# Reshaping a nanobody against a Pseudomonas DUF3509 protein

Our target is a DUF3509 domain-containing protein from an unclassified Pseudomonas: MNITSENRGIEVLFEELMPGFHCIVTRQEDGAINLQFESLASHKMIVLPAVDPTLWDTPEKLRNLCEQIAEEFAIFCEESLPANAVRPPSQFTEAVREKLYAVLNSLRGHA

Our binder is a nanobody, which starts as: QVQLQQSGGGLVQAGGSLRLSCAASGRGLRIVASGWFRQAPGKEREFVGGIDWLDGSTTYADSVRGRFTISRDDAKATVYLQMNSLKPEDTAVYYCATSHFYISDLDPSSFPIWGQGTQVTVSS

The predicted pose of the binder on its target:
């Protein structure tokens, strides 16, 4: 078991779907997942503490979460969303689905 | 999309009390911060007070300190503003605002999600 590799899997997953952002994952003492996003265009950064994996445990939920994060970022930071900020639904691939389920399986193994 | 629904305003005599509510609906990202703001006719919107949802800490503008109290109900995703000892100068449209994230660099006073506003009128 390797928390660092698990965190990196989550970061890669979100960066794949949100190519306009850099994602950093950290953990709270109880294992709760914090998501940090930095805009590659503006370098502004936000932190979403304690994001429950059930909010992104399907491809549809994951896409909706990414869209919500990007939208709220744009409003809060008064920044127009880049055209490629979030990957369109038609570009979800089997590889993205496989990465999602690999990450989720790793997280369940720790419960 | 998260939406904020405000309620609880109205007309009250000076010295009276009102409680404003602001309920979040929509997808379930955790709220981390809420604020209350007010805008009187012809004036700029001003900060009233705020609450950090994770640790419960509150801050208040000097003009309302000791008279207004902010609280939250995590289960209902609702933040409240209890207004006591109301004065005619408290007359304004009151807005709630929320955020699902913290900014790491600076803390501008902006929130990404705002309620529709509720009128509070305090008669002398």
């Amino acid at each position: 078991m390797n928390i660092t590799s698990e965190n990196r899997g989550i970061e890669v997953l979100f960066e794949e779907l949100m190519p306009g952002f850099h994602c950093i994952v950290t953990r709270q003492e109880d294992g709760a997942i914090n998501l940090q996003f930095e805009s590659l265009a503006s370098h502004k950064m936000i932190v979403l503490p304690a994001v429950d994996p059930t909010l992104w445990d399907t491809p549809e939920k994951l896409r909706n979460l990414c869209e919500q994060i990007a939208e709220e970022f744009a409003i809060f930071c008064e920044e127009s969303l880049p055209a490629n900020a979030v990957r369109p639904p038609s570009q979800f691939t089997e590889a993205v689905r496989e990465k999602l389920y690999a990450v989720l399986n790793s997280l369940r193994g720790h419960a | 999309q998260v939406q904020l629904q405000q309620s609880g305003g109205g007309l009250v005599q000076a010295g009276g009390s009102l409680r404003l509510s602001c309920a979040a609906s929509g997808r379930g990202l955790r709220i981390v911060a809420s604020g209350w703001f007010r805008q009187a006719p012809g004036k700029e919107r001003e900060f009233v007070g705020g609450i950090d949802w994770l640790d419960g800490s509150t801050t208040y503008a000097d003009s309302v300190r000791g008279r207004f109290t902010i609280s939250r109900d995590d289960a209902k995703a609702t933040v409240y503003l209890q207004m006591n000892s109301l004065k005619p100068e408290d007359t304004a449209v009151y807005y709630c605002a929320t955020s699902h994230f913290y900014i790491s660099d600076l803390d501008p006073s902006s929130f990404p999600i705002w309620g529709q506003g509720t009128q509070v009128t305090v008669s002398s």

The site on the target combines a strand around Met45 to Leu48, helical stretches from Leu65 to Phe76 and from Gln91 to Leu104, and neighbouring loops. Numbering is sequential along each chain, with no antibody scheme.

Every structure and outcome here comes from computational prediction, and none is measured. Each step is compared with the baseline, the best design so far. At the outset, the nanobody has no reliable placement on the target.

## Leu29→Phe + Arg30→Gly

We begin in CDR1, the nanobody's first binding loop, with Leu29→Phe + Arg30→Gly, and the design ranks worse. It gains an aromatic ring and trades a positive charge for flexibility. Neither version docks convincingly, so contacts cannot tell us why.

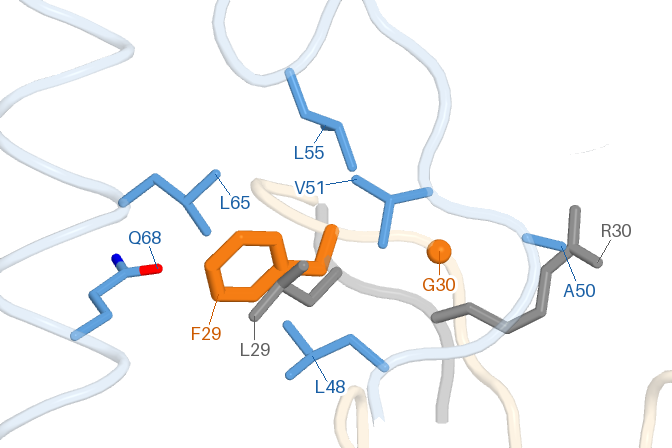
Leu29→Phe + Arg30→Gly, with old side chains in gray, new ones in orange, and target residues including Leu48, Leu65 and Gln68 in blue. The close-ups each come from a single predicted structure, whose polar contacts are dashed; the text counts only contacts that most of the models share.

## Leu54→Ile

In CDR2, Leu54→Ile leaves computed binding about the same. The swap moves a branch closer to the backbone while keeping size and hydrophobicity, and the placement stays uncertain.

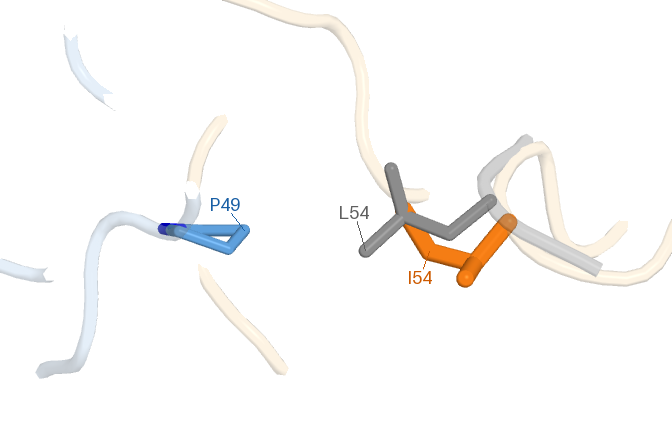
Leu54→Ile, shown with target Pro49.

## Arg27→Gln + Arg30→Pro

With Arg27→Gln + Arg30→Pro, we get a poorer predicted binder. CDR1 loses two positive charges, and proline restricts its backbone. Either could matter, but we have no dependable contacts to consult.

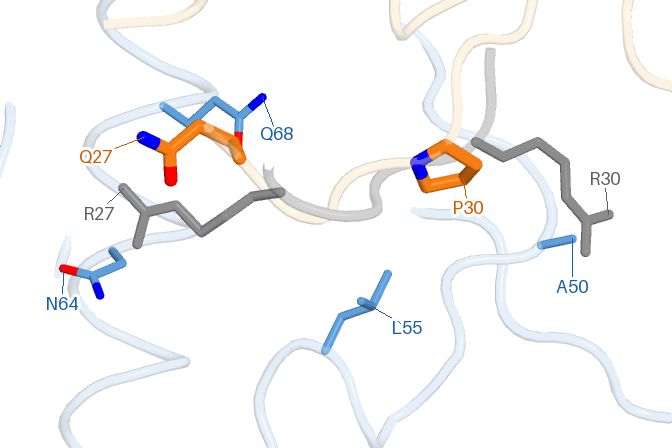
Arg27→Gln + Arg30→Pro, with target Ala50, Leu55, Asn64 and Gln68.

## Phe111→Tyr

Turning to CDR3, Phe111→Tyr ranks about level with the baseline. Tyrosine keeps the ring and adds a hydroxyl, which does not settle the nanobody onto the target.

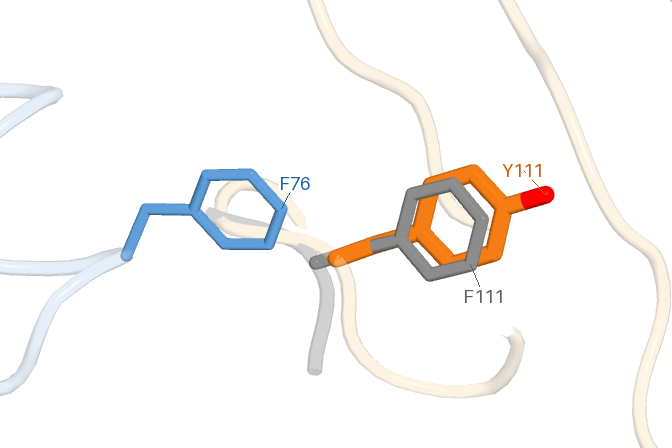
Phe111→Tyr, shown with target Phe76.

## Arg27→Asn + Ser110→Asp

Arg27→Asn + Ser110→Asp leaves the modelled interaction essentially unchanged. CDR1 loses a positive charge and CDR3 gains a negative one, yet the docking is still unresolved.

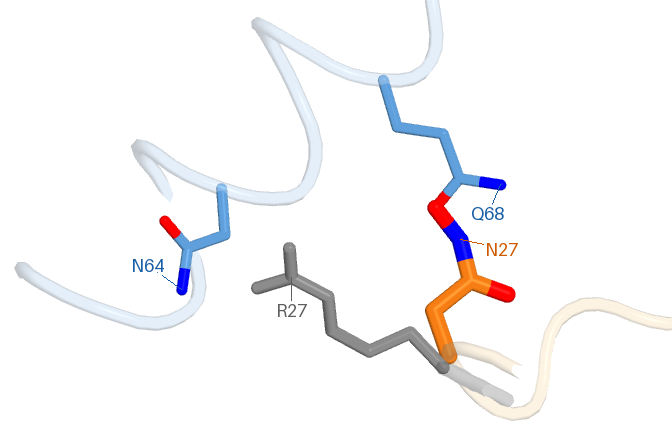
Arg27→Asn, with target Asn64 and Gln68.

## Gly28→Met + Ser104→Lys

Next comes Gly28→Met + Ser104→Lys, and the ranking holds steady. Small residues give way to long ones, hydrophobic in CDR1 and charged in CDR3, without a clear binding mode emerging.

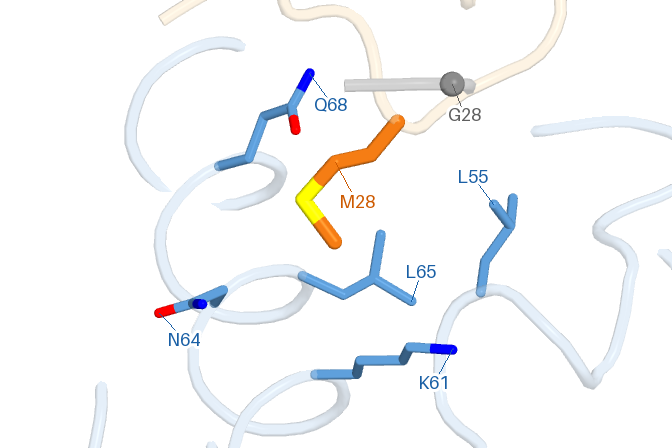
Gly28→Met, with target residues including Leu55, Lys61 and Leu65.

## Gly28→Arg + Phe101→Leu

Computed binding goes down with Gly28→Arg + Phe101→Leu. We add bulk and charge to CDR1 while taking a ring out of CDR3. The swaps arrive together and the geometry is doubtful, so we cannot assign the loss.

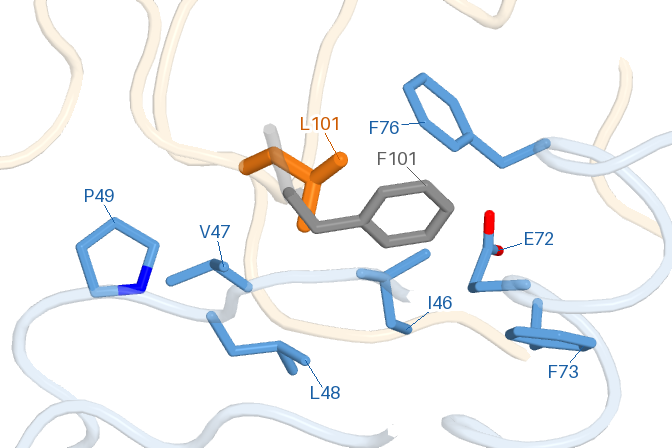
Phe101→Leu, with target residues including Ile46, Leu48 and Phe76.

## Leu29→Arg

Leu29→Arg makes little difference to the ranking. Replacing a hydrophobic CDR1 residue with a charged one is chemically drastic, but when neither design is securely placed, a tie says little about what the position prefers.

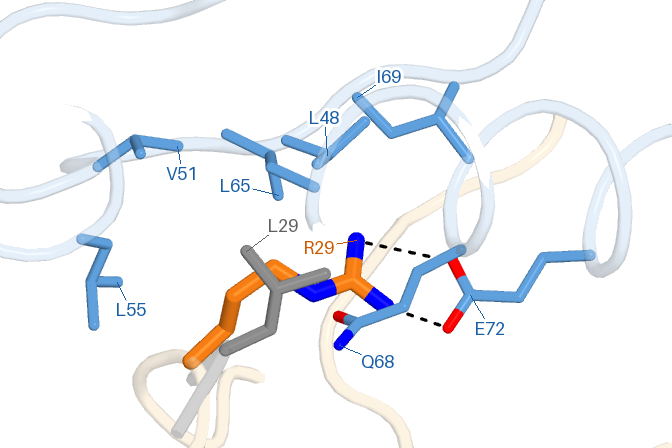
Leu29→Arg, with target residues including Leu48, Leu65 and Glu72.

## Phe101→Gly

Phe101→Gly ranks worse. This lone swap removes the side chain and loosens the CDR3 backbone. We can infer that phenylalanine contributes packing or loop shape, though there are no trustworthy contacts to say which.

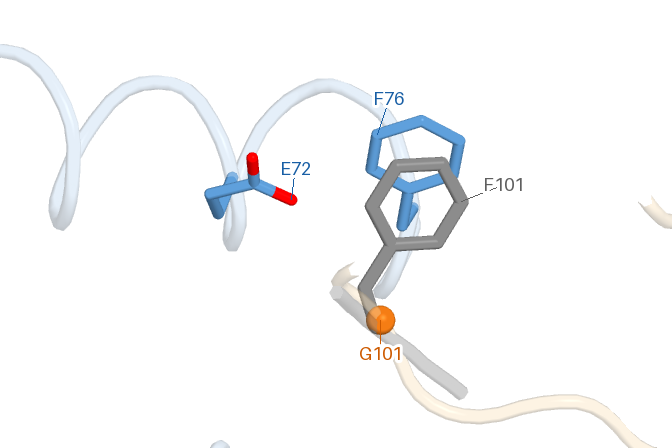
Phe101→Gly, with the old binder laid onto the new pose and target Glu72 and Phe76 drawn.

## Gly28→Arg + Ile113→Trp

The modelled interaction gets weaker with Gly28→Arg + Ile113→Trp. Both swaps add bulk, in CDR1 and at the end of CDR3, but the complex is too uncertain to reveal a cause.

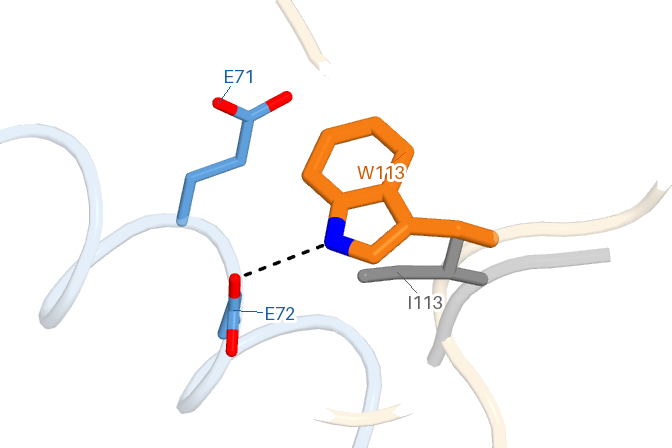
Ile113→Trp, with target Glu71 and Glu72.

## Gly28→Asp + Phe111→Met

Gly28→Asp + Phe111→Met gives a poorer predicted binder. CDR1 gains an acid and CDR3 exchanges a ring for a flexible chain, again without interpretable contacts. Our baseline is still the starting sequence.

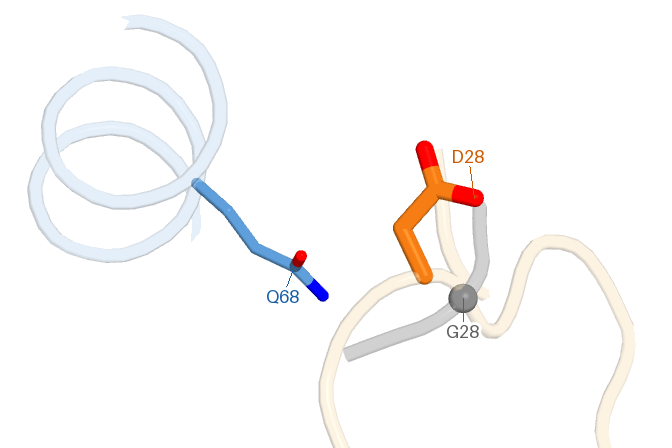
Gly28→Asp, with the old binder laid onto the new pose and target Gln68 drawn.

## Ser104→Met + Pro112→Asn

With Ser104→Met + Pro112→Asn, both in CDR3, the modelled interface improves. We now have a pose we can read. Binder Met104 lies against target Gln36, Met45, Val47, Leu100 and Leu104, and its backbone hydrogen-bonds to that of Met45. A flexible, nonpolar side chain suits this largely hydrophobic patch between strand and helix.

Binder Asn112, meanwhile, hydrogen-bonds to the backbone of target Glu72 and rests against Phe76. Removing proline may also let the loop take a new shape. We cannot divide the credit, and both swaps enter the baseline.

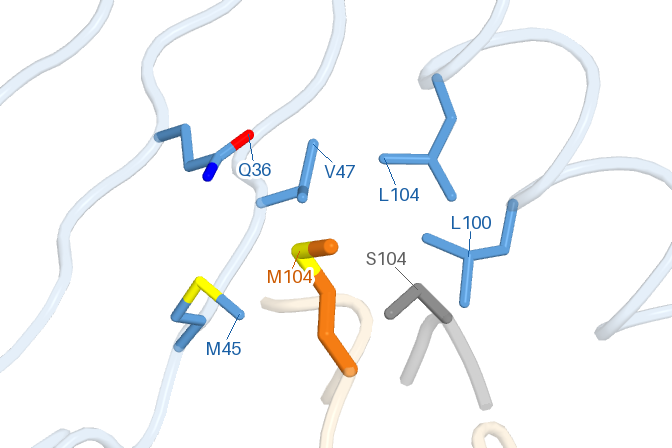
Ser104→Met, with the old binder laid onto the new pose and target Gln36, Met45, Val47, Leu100 and Leu104 drawn.

## Leu29→Trp

Back in CDR1, Leu29→Trp ranks worse. The baseline's leucine sits against target Leu48, Leu65 and Gln68, whereas with tryptophan the placement becomes unreliable. Perhaps the loop, as it stands, has trouble accommodating the larger ring.

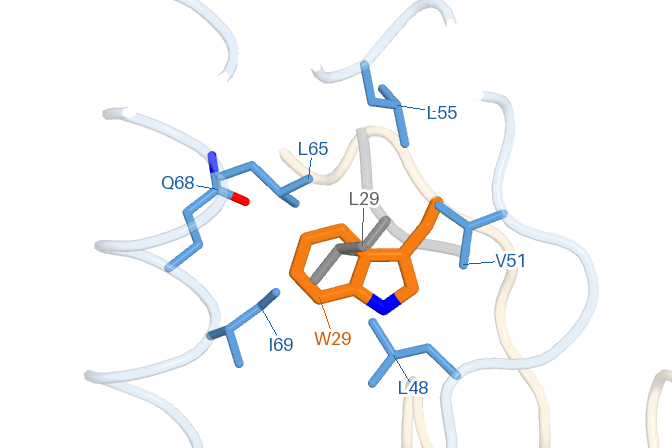
Leu29→Trp, with target residues including Leu48, Leu65 and Gln68.

## Leu29→Trp + Leu54→Asp

Computed binding goes down sharply with Leu29→Trp + Leu54→Asp. In the baseline, binder Leu29 meets the patch around target Leu48, and binder Leu54 leans on target Pro49. The variant has no settled position. Since the drop exceeds that for tryptophan alone, aspartate appears to add a penalty, plausibly because a charge is a poor partner for proline's nonpolar ring.

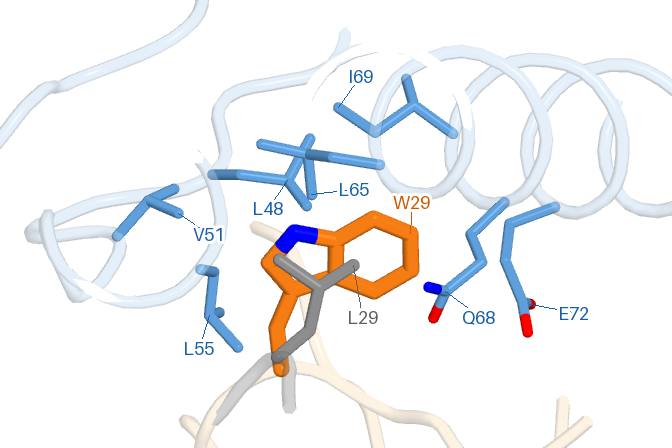
Leu29→Trp, with target residues including Leu48, Ile69 and Glu72.

## Asp52→Ser + Pro108→Glu

Asp52→Ser + Pro108→Glu ranks far worse. Beforehand, Asp52 in CDR2 touches target Lys99, and Pro108 in CDR3 lies against target Arg97. Afterwards, the docking is uncertain. Glutamate near arginine may sound attractive, but we also give up proline's rigidity and an acid beside lysine, and either loss could be responsible.

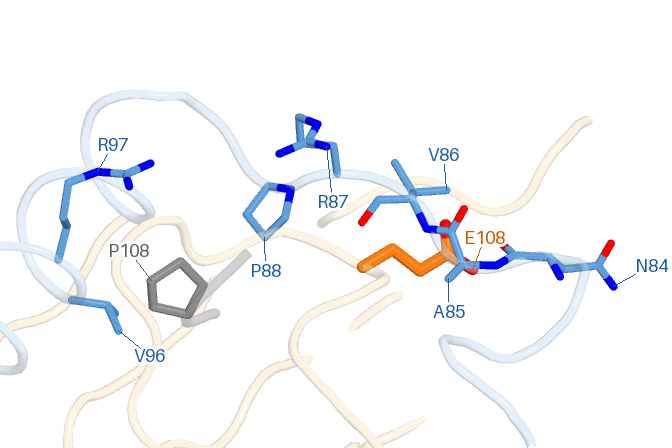
Pro108→Glu, with the variant laid onto the earlier design's pose and target residues including Val86, Val96 and Arg97 drawn.

## Leu29→Trp + Ala33→Leu

Leu29→Trp + Ala33→Leu gives a better predicted binder. Trp29 keeps leucine's contacts with target Leu48, Leu65 and Gln68 and extends to Ile69 and Glu72. Further along CDR1, Leu33 reaches target Val96, where alanine has no consistent partner. The gain comes even though binder His100 and Asn112 lose their hydrogen bonds to target Glu72.

Remember that tryptophan alone ranks worse on this same baseline, so adding Leu33 reverses the result. It may steady a pose in which the large ring fits, although we do not see what Leu33 does without tryptophan. We carry both swaps forward.

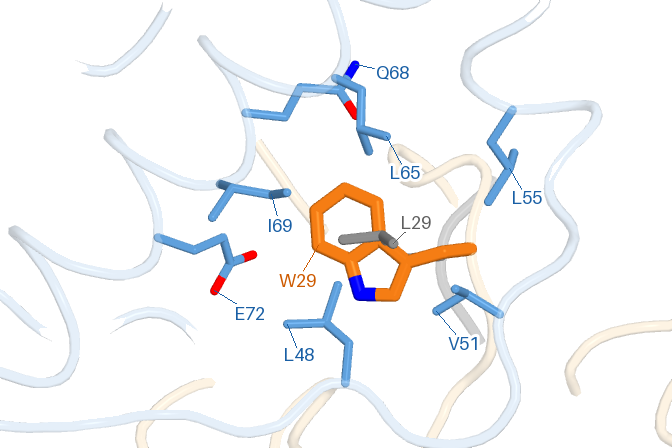
Leu29→Trp, with target residues including Leu48, Leu65, Gln68, Ile69 and Glu72.

## Arg30→Ala + Asn112→Val

The modelled interface deteriorates badly with Arg30→Ala + Asn112→Val. In the baseline, binder Arg30 only grazes target Pro49 and Ala50, and binder Asn112 just brushes target Ile75. Yet the variant loses its defined placement. Such light contacts do not explain the drop, and an effect on loop shape is only a possibility.

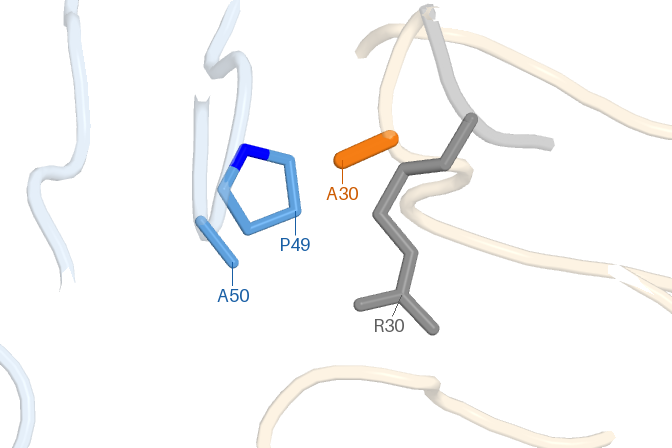
Arg30→Ala, with target Pro49 and Ala50.

## Trp29→Phe + Asn112→Pro

Trp29→Phe + Asn112→Pro makes the modelled interaction much weaker. We shrink the ring that spans target Leu48 and the helix from Leu65 to Glu72, and we restore the original proline near target Ile75. No dependable pose remains. This step and the previous one both remove Asn112, which hints that it matters, but neither isolates it.

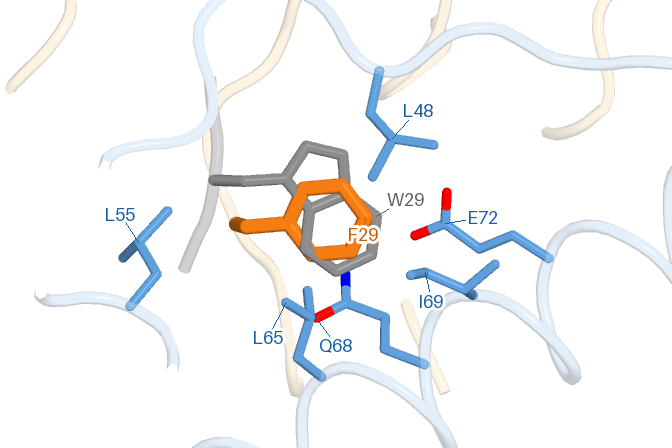
Trp29→Phe, with target residues including Leu48, Leu65 and Ile69.

## Ser99→Arg

With Ser99→Arg in CDR3, computed binding goes up. Serine has no lasting contact with the target, while the long, positive arginine forms a salt bridge with target Glu79. Binder Phe101 also gains contact with target Phe76, so the benefit may come from both charge pairing and nearby packing. This swap joins the baseline.

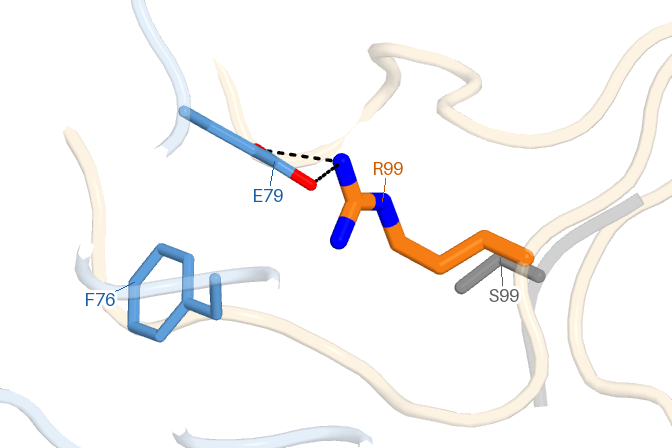
Ser99→Arg, with target Phe76 and Glu79.

## Leu29→Trp + Ala33→Leu + Ser99→Arg + Ser104→Met + Pro112→Asn

Together, these swaps give our best design overall: QVQLQQSGGGLVQAGGSLRLSCAASGRGWRIVLSGWFRQAPGKEREFVGGIDWLDGSTTYADSVRGRFTISRDDAKATVYLQMNSLKPEDTAVYYCATRHFYIMDLDPSSFNIWGQGTQVTVSS

It ranks far better than the start. Its predicted interface is moderately confident, and whether it really binds is unknown.

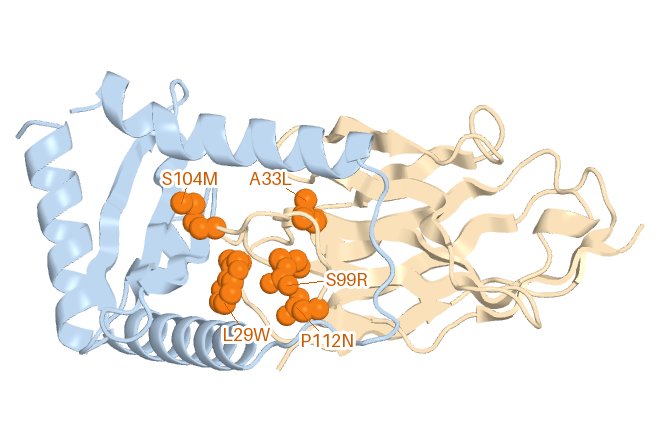
The whole final complex, with the target in pale blue, the binder in pale orange, and side chains that differ from the start as orange spheres.

So what does this target want? The predictions favor a CDR3 that pairs with the target's strand and covers the hydrophobic surface around it. Binder Tyr102 and Met104 make backbone hydrogen bonds to target Val47 and Met45, respectively, and both touch target Leu100. The ring of binder Phe101 meets target Ile46, Leu48 and Phe76. In CDR1, the favored combination is a large aromatic at 29 with leucine at 33. Binder Phe47, Ser109 and Phe111 extend the interface around target Phe92.

Around that core, the predictions favor complementary charges: binder Arg27 with target Glu71 and Glu72, binder Arg99 with target Glu79, and binder Asp55 with target Lys99. Of these, only Arg99 is tested by a lone swap.

They disfavor glycine at binder position 101, tryptophan at 29 without Leu33, and, alongside that tryptophan, aspartate at 54. They also suggest keeping binder Arg30, Asp52, Pro108 and Asn112, since paired swaps that remove them sharply reduce computed binding, even where the contacts look slight.